# Design review: an antibody Fv against RsfS

The starting design is an antibody Fv modelled against the ribosomal silencing factor RsfS from Bacillota.

Starting design: VH: EVQLVQSGAEVKKPGASVKVSCKASGYNLLRYGIHWVRQAPGQGLEWIGGIIPLLGTTKYRQKFQGRVTMTADTSTSTVYMELSSLRSEDTAVYYCARGPVFWLFPMRGSPFDVWGQGTLVTVSS VL: DVQVTQSPSSLSASVGDRVTITCRSSQSLRYSPSRNLLSWYLHKPGKAPQLLIYEASNRASGVPDRFSGSGSGTDFTLTISSLQPEDFATYYCMQSYDLPSTFGQGTKVEIK

Target: MDSKEVALLAARAIDEKKGRDISILKLKELSLITDYFVLGNGNSRIQTQAIADNVEEQLAKQGIMLLRREGYPEGRWILMDFGTVVVHIFQEEERNFYNLERLWGDAPRIPFAGQKQ

A model of the two together, with the target as the first chain:
């Protein structure tokens, strides 16, 4: 499964748990160490943790190992490193404060059917 | 063009402090970490520590803990390293280098793809 | 701390020679099946170090094809297939698997 397919699978896993504002940023030519960021939001710590758990579960079913997870206990910004894909799950305040999409404004976006929420 | 430009050479007496600046241009400072590496005369390269400017988090090699402080001024795209209680063995060329931000905490996994020109710090009586 | 040790400490070579430098880590640098967190740098007196190879085998942007990296786990190699006049320098490996990041002692490549 190539890195774009992994990113799309992660986005679907976020959507399955009613995650919002799902974006896929292509970093392949902008970063040495990962190919994609996948961003999404939950409304609470409980929802962000549930989204993270589903992302890990769905990717593990395809043999994609979680290498590192940060921020899970607090649930305000959960980072999940799958190697070629890094998943970011935010509450809205943190999403707006760190504004990774603006920070990486020159990164191409990958369309995802569930992004219209 | 991506550049890291450091402040000029410094001569200090033992016990003093030195503050070296590293100005980033040609890229957004918040996308990367900044690491500091030194080379004493006749020695190899030694990692001192690093900072993730987006988060304000720092990590220092244990031997420098308590003597080094790294800060970032995002409005000027400049990172600083301050080393206090200087000794003659602190005489070295000090480099800043950028690495990709990979984790929120800590800074492992980062190759250093762009380096500053180096700052000679001489500590002598 | 993770130690990395280079061999040789120095070597003399002529333009056109094939040069091989090794780097051995005190523990595995394997982050994932395909990723080893070791990089190689070129350093000339009075100049900043330059990244040549990252993650054991990937050439950095603008690095000529004559530079290649290989290896995994604990054993890594930098190869210069045909040494050029600008390649006389000191070469360092660095592990970034664990903090503190640590460098090899360096390999000085001198003109014969």
């Amino acid at each position: 499964m190539d890195s774009k397919e992994v990113a799309l699978l992660a986005a679907r896993a976020i959507d399955e748990k009613k995650g919002r504002d799902i974006s896929i940023l292509k970093l392949k030519e902008l970063s040495l160490i990962t190919d994609y960021f996948v961003l999404g939001n939950g409304n609470s710590r409980i929802q962000t943790q549930a989204i993270a758990d589903n992302v890990e579960e769905q990717l593990a079913k395809q043999g994609i190992m979680l290498l590192r997870r940060e921020g899970y206990p607090e649930g305000r910004w959960i980072l999940m490193d799958f190697g070629t894909v890094v998943v970011h799950i935010f509450q809205e305040e943190e999403r707006n404060f760190y504004n990774l999409e603006r920070l990486w404004g020159d990164a191409p976006r990958i369309p995802f059917a569930g992004q219209k929420q | 063009e991506v550049q890291l430009v450091q402040s000029g050479a410094e001569v200090k007496k033992p016990g003093a402090s030195v503050k070296v600046s590293c100005k980033a241009s040609g890229y957004n400072l918040l996308r990367y970490g900044i690491h500091w590496v030194r080379q004493a005369p006749g020695q190899g390269l030694e990692w001192i520590g690093g900072i993730i400017p987006l988060l304000g988090t720092t990590k220092y090699r244990q031997k420098f803990q308590g003597r080094v402080t790294m800060t970032a001024d995002t409005s000027t795209s400049t990172v600083y390293m301050e080393l206090s209680s200087l000794r003659s063995e602190d005489t070295a060329v000090y480099y800043c280098a950028r690495g990709p931000v990979f984790w929120l905490f800590p800074m492992r996994g980062s190759p250093f793809d762009v380096w500053g020109q180096g700052t000679l710090v001489t500590v002598s009586s | 701390d993770v130690q990395v040790t280079q061999s040789p400490s120095s070597l003399s070579a002529s333009v056109g020679d094939r040069v091989t430098i090794t780097c051995r880590s005190s523990q595995s640098l394997r982050y994932s099946p395909s990723r080893n967190l070791l990089s190689w740098y070129l350093h000339k007196p009075g100049k900043a170090p330059q990244l040549l190879i990252y993650e054991a085998s990937n050439r950095a942007s603008g690095v000529p094809d004559r530079f290649s990296g290989s290896g995994s786990g604990t054993d890594f190699t930098l190869t210069i297939s045909s040494l050029q006049p600008e390649d006389f320098a000191t070469y360092y490996c660095m592990q970034s698997y664990d903090l503190p990041s640590t460098f090899g002692q360096g390999t000085k490549v001198e003109i014969k």

Binder residues are marked HC (heavy chain) or LC (light chain), and unmarked residues belong to RsfS. Numbering runs sequentially along each chain. All structures and outcomes here are computed, with no experiment behind them.

CDR-H3 stretches from the target's L32 and I33 loop across strand residues R68, E70, W77, L79 and D81. In CDR-H2, HC L54 and HC L55 lie against helical Y98, while HC R31 in CDR-H1 meets L103 and W104 and forms a salt bridge with D106. The light chain adds contacts at L32, I33, L67 and D81. Each variant is compared with the template, the best design so far.

## 1. HC P106->S

This CDR-H3 swap is expected to enhance affinity. Proline rests against R68, whereas serine only grazes E70. R68 gains hydrogen bonds to the HC F102 backbone and LC Y31 and no longer sits near the positive HC R108, though HC W103 loses its bond to D81. A more flexible loop may let these neighbours settle. This variant becomes the template.

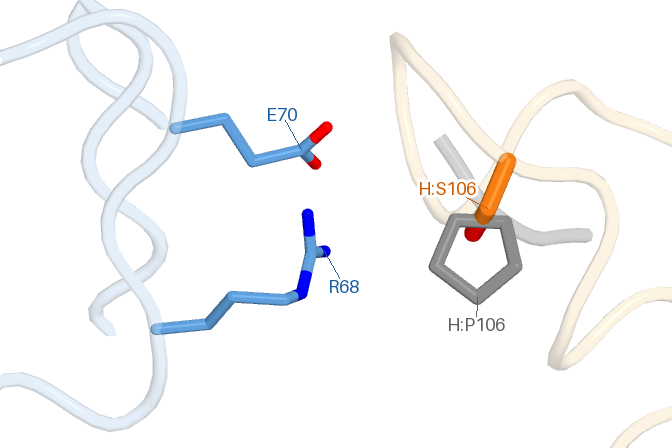
HC P106->S near R68 and E70, with the old side chain gray, the new one orange and target residues blue. Each close-up shows one of several predicted models, with close polar atoms joined by dashes; a bond that most other predictions lack is treated as absent in the text.

## 2. HC P100->A, LC S32->R, LC Y54->P, LC E55->D

The combination is expected to be a weaker binder. HC A100 gives up proline's hold on L32 and I33, LC P54 scarcely reaches L32, and LC D55 loses a faint I33 contact. LC R32 still meets L67, but the pose shifts. Reduced cover of the hydrophobic loop is a plausible cause, though no swap is isolated.

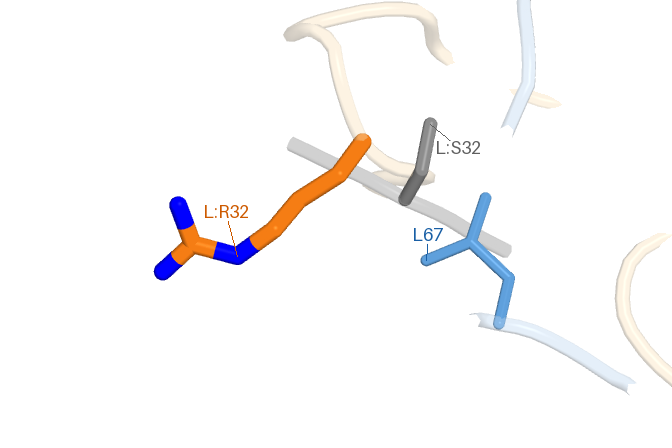
LC S32->R beside L67.

## 3. HC L55->F

Phenylalanine at this CDR-H2 position is predicted to be severely damaging. Like leucine, it lies against W77 and Y98, but R68 loses its bonds to HC F102 and LC Y31, and HC R108 again approaches that like charge. The bulkier ring may disturb the neighbouring loops.

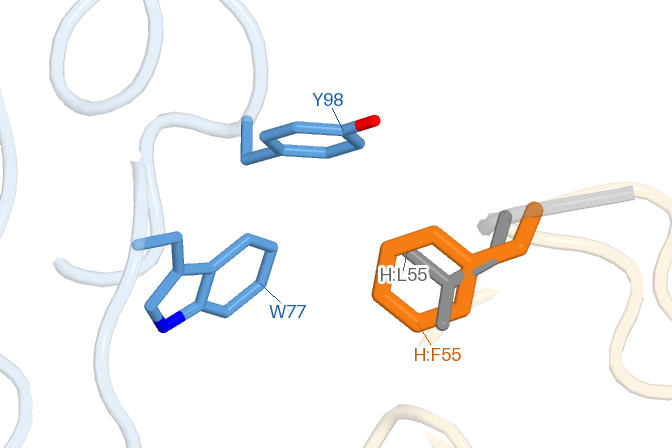
HC L55->F with W77 and Y98.

## 4. HC V101->R

This CDR-H3 swap is expected to reduce affinity sharply. Valine only brushes I33, and the arginine variant cannot be placed reliably on the target, so contacts offer no explanation.

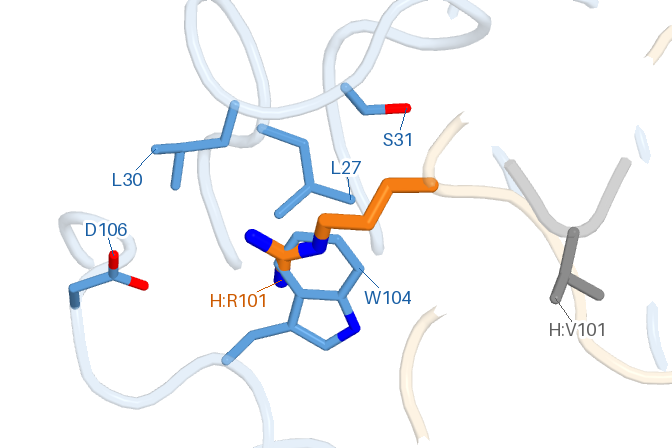
HC V101->R laid onto the template's pose, near L27, L30, S31, W104 and D106.

## 5. HC F102->S, HC F105->M, HC S106->P, HC P111->G

With these CDR-H3 swaps, the Fv is expected to be a much weaker binder. HC S102 loses phenylalanine's contacts with I33 and R68, HC M105 trades E70 for R68, and neither HC P106 nor HC G111 holds the target. In the shifted pose, HC L104 also loses its E70 bond and W77 contact, suggesting that the whole loop is unseated.

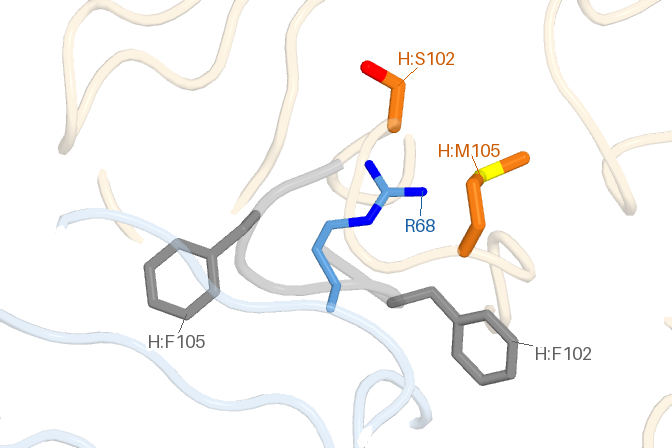
HC F105->M and HC F102->S near R68, with the template laid onto the new pose.

## 6. HC F102->N

Asparagine here is predicted to be damaging. Phenylalanine leans on I33 and bonds to R68 through its backbone, while the small polar amide just skims I33 and D81. The backbone bonds from HC L104 and HC F105 to E70 also disappear. Nonpolar contact with I33 may help position CDR-H3.

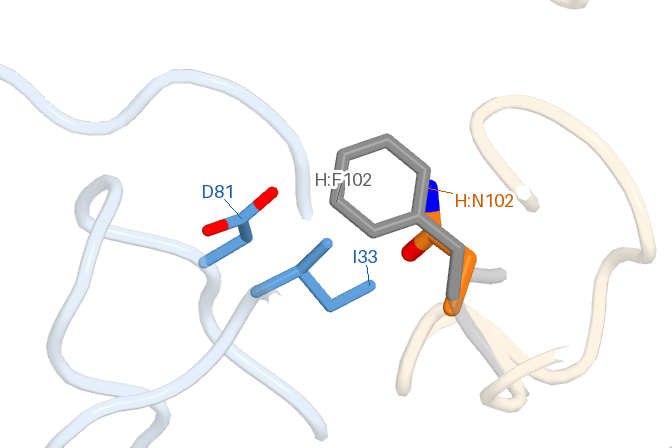
HC F102->N with I33 and D81.

## 7. HC L30->Q

This CDR-H1 swap is expected to reduce affinity. Both side chains make only glancing contact with L103. Elsewhere, HC Y32 gains a bond to the backbone of target L30 and LC Y31 loses its bond to R68. The local contacts leave the result unexplained.

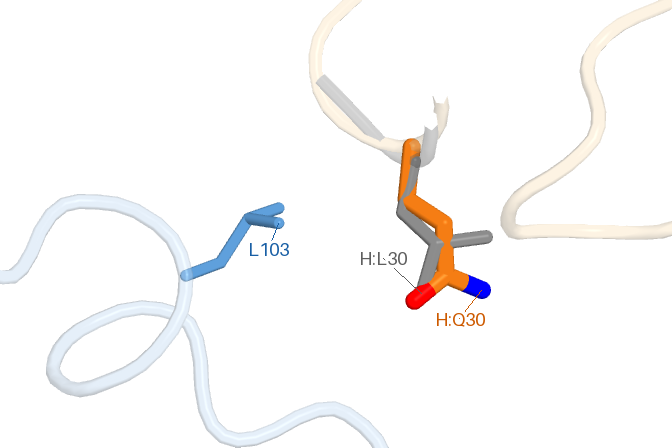
HC L30->Q beside L103.

## 8. HC R31->K, HC F102->S, HC L104->P, LC R35->I

Together these swaps are predicted to be highly damaging. HC K31 keeps the D106 salt bridge but lacks arginine's bond to the L103 backbone. HC S102 loosens its grip on I33, HC P104 retains W77 but loses L79 and the E70 bond, and LC I35 cannot replace arginine's bond to the I33 backbone. Any of these losses could contribute.

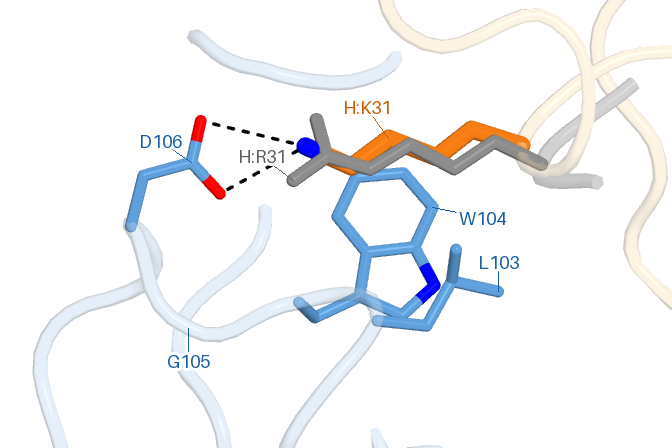
HC R31->K with L103, W104, G105 and D106.

## 9. HC L55->S

The serine variant is expected to be a far weaker binder. Leucine's contacts with W77 and Y98 vanish, and HC L104 leaves L79. New contacts from HC F102 to T34, F37 and V86 do not compensate. Serine is probably too short and polar for this aromatic surface.

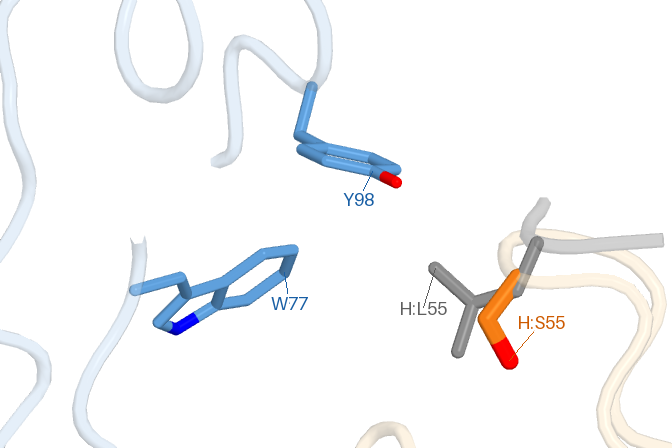
HC L55->S with W77 and Y98.

## 10. HC F102->P

Proline is predicted to be tolerated, with no clear change, so the template stays. It preserves the I33 contact, although hydrogen bonds to R68 and from HC L104 to E70 are among those lost. Set beside asparagine, this suggests that nonpolar contact matters more here than aromaticity.

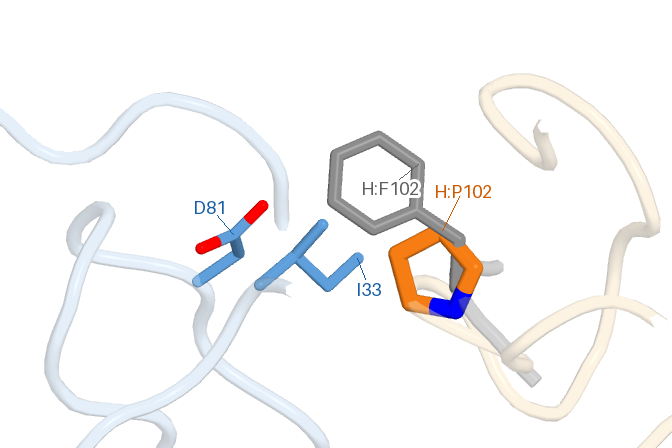
HC F102->P with I33 and D81.

## 11. HC L54->F, HC P100->L, HC V101->R, HC R108->Q

This set is predicted to be advantageous. Where leucine meets only Y98, HC F54 spans the hydrophobic patch of W77, Y98, L100 and L103. Neutral HC Q108 hydrogen-bonds to R68, replacing an arginine with no stable contact. HC L100 keeps L32 but releases I33, which HC Y32 now covers while bonding to S31.

HC R101 merely brushes I33, and its presence shows that a swap predicted to be severely damaging alone can be accommodated in a new context. Broader hydrophobic cover and a neutral partner for R68 could explain the gain, but neither is tested separately. All four swaps enter the template.

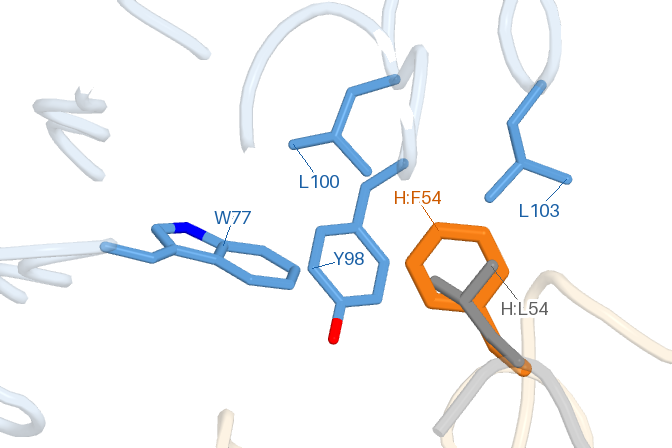
HC L54->F among W77, Y98, L100 and L103.

## 12. HC Y32->R, HC F105->W, HC S106->Y, LC Y54->F

These swaps are expected to reduce affinity. HC R32 loses tyrosine's contacts with S31 and I33, and framework residue LC F54 eases away from L32. As the pose shifts, HC W105 spreads over E70, G71, W77 and L79 but forfeits the backbone bond to E70. HC Y106 meets R68, and HC R101 forms a salt bridge with D81. The additions apparently fail to offset the losses.

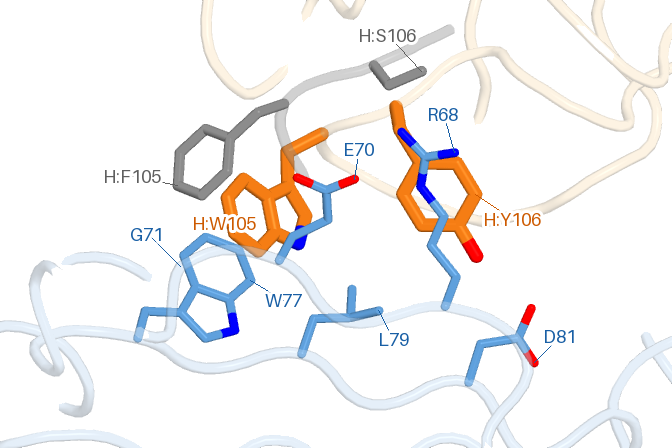
HC F105->W and HC S106->Y with R68, E70, G71, W77, L79 and D81.

## 13. HC L30->W

Tryptophan in CDR-H1 is predicted to be very damaging. It rests on L103, as leucine does in this template, but HC Y32 loses S31 and I33, even as HC R101 and LC R35 gain contact with I33. The large ring may displace its own loop.

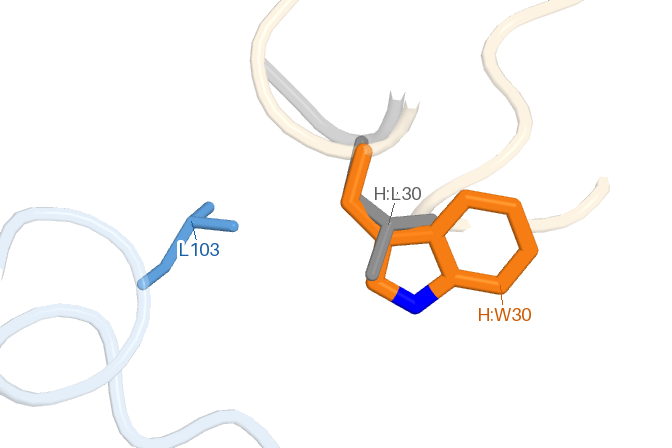
HC L30->W beside L103.

## 14. HC L55->F, HC L100->R, LC Y31->F, LC S101->A

This variant is expected to be a much weaker binder. The model finds no dependable placement for it. In the template, HC L55 meets W77 and Y98, HC L100 meets L32, LC Y31 bonds to D81, and LC S101 has no lasting contact. Removing the tyrosine hydroxyl, putting charge beside L32 and enlarging HC L55 are all possible causes.

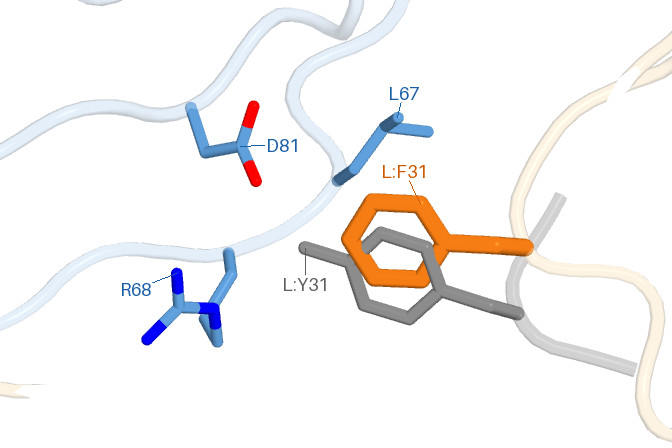
LC Y31->F with L67, R68 and D81.

## 15. HC L55->F

Made alone on the current template, this swap is predicted to be damaging. The ring keeps leucine's contacts with W77 and Y98, while HC F105 no longer nestles against E70. As in variant 3, the extra bulk seems to exact its cost elsewhere.

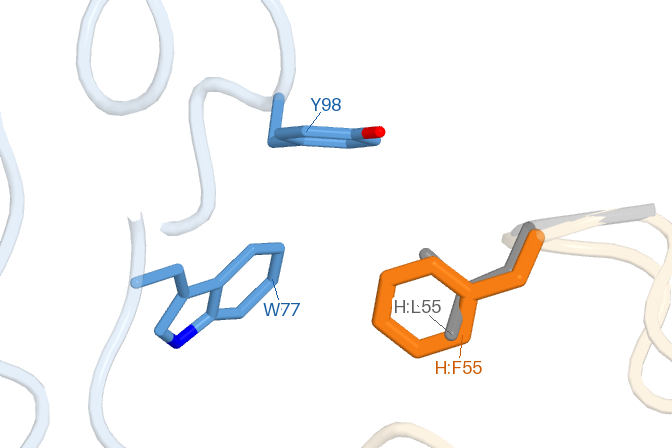
HC L55->F beside W77 and Y98.

## 16. HC L30->G, HC L104->E, HC F105->S, LC S32->R

The combination is expected to reduce affinity greatly. No trustworthy complex emerges. The heavy-chain swaps remove nonpolar side chains that meet L103, E70, W77 and L79, and LC R32 replaces a small neighbour of L67. Glutamate near acidic E70 could be unfavourable, but its share cannot be separated.

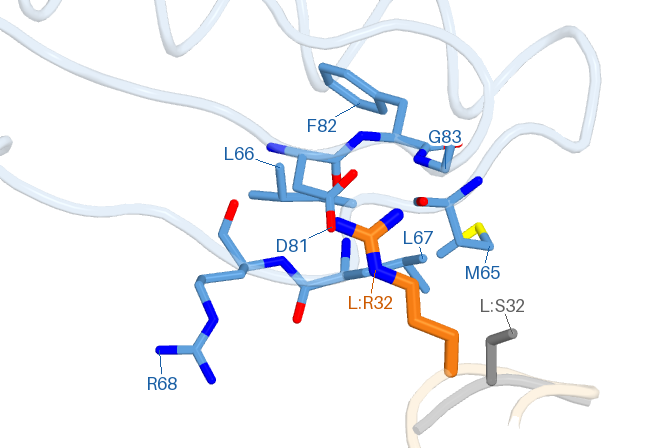
LC S32->R laid onto the template's pose, near L67, R68, D81 and G83.

## The final design and what RsfS wants

Variant 11 is the best overall, carrying HC L54->F, HC P100->L, HC V101->R, HC P106->S and HC R108->Q. It is expected to be a much stronger binder than the start, with moderate confidence in its modelled interface.

Final design: VH: EVQLVQSGAEVKKPGASVKVSCKASGYNLLRYGIHWVRQAPGQGLEWIGGIIPFLGTTKYRQKFQGRVTMTADTSTSTVYMELSSLRSEDTAVYYCARGLRFWLFSMQGSPFDVWGQGTLVTVSS VL: DVQVTQSPSSLSASVGDRVTITCRSSQSLRYSPSRNLLSWYLHKPGKAPQLLIYEASNRASGVPDRFSGSGSGTDFTLTISSLQPEDFATYYCMQSYDLPSTFGQGTKVEIK

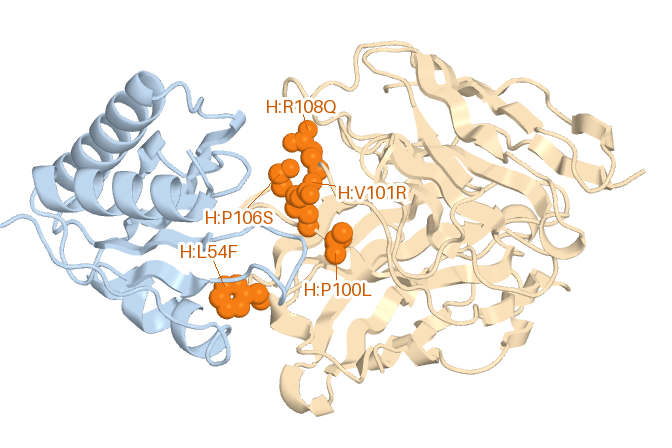
The final complex, with RsfS pale blue, the binder pale orange and side chains that differ from the start as orange spheres.

The predictions favor well-fitted hydrophobic cover of W77, Y98 and L103: leucine at HC 55 and HC 30, with phenylalanine at HC 54. Beside them, HC R31 supplies both a D106 salt bridge and a bond to the L103 backbone.

Along the strands, they favor nonpolar HC L104 and HC F105 with their backbones bonded to E70, serine at HC 106, neutral glutamine at HC 108 facing R68, and LC Y31 bonded to D81. HC Y32, HC L100 and LC Y54 cover the L32 and I33 loop, and HC 102 does best with phenylalanine or proline. Only the preferences at HC 30, 55, 102 and 106 rest on single swaps; the others are inferred from combinations.

The predictions argue against aromatic or polar replacements at HC 30 and HC 55, small polar residues at HC 102, and arginine at HC 101 without its accompanying swaps.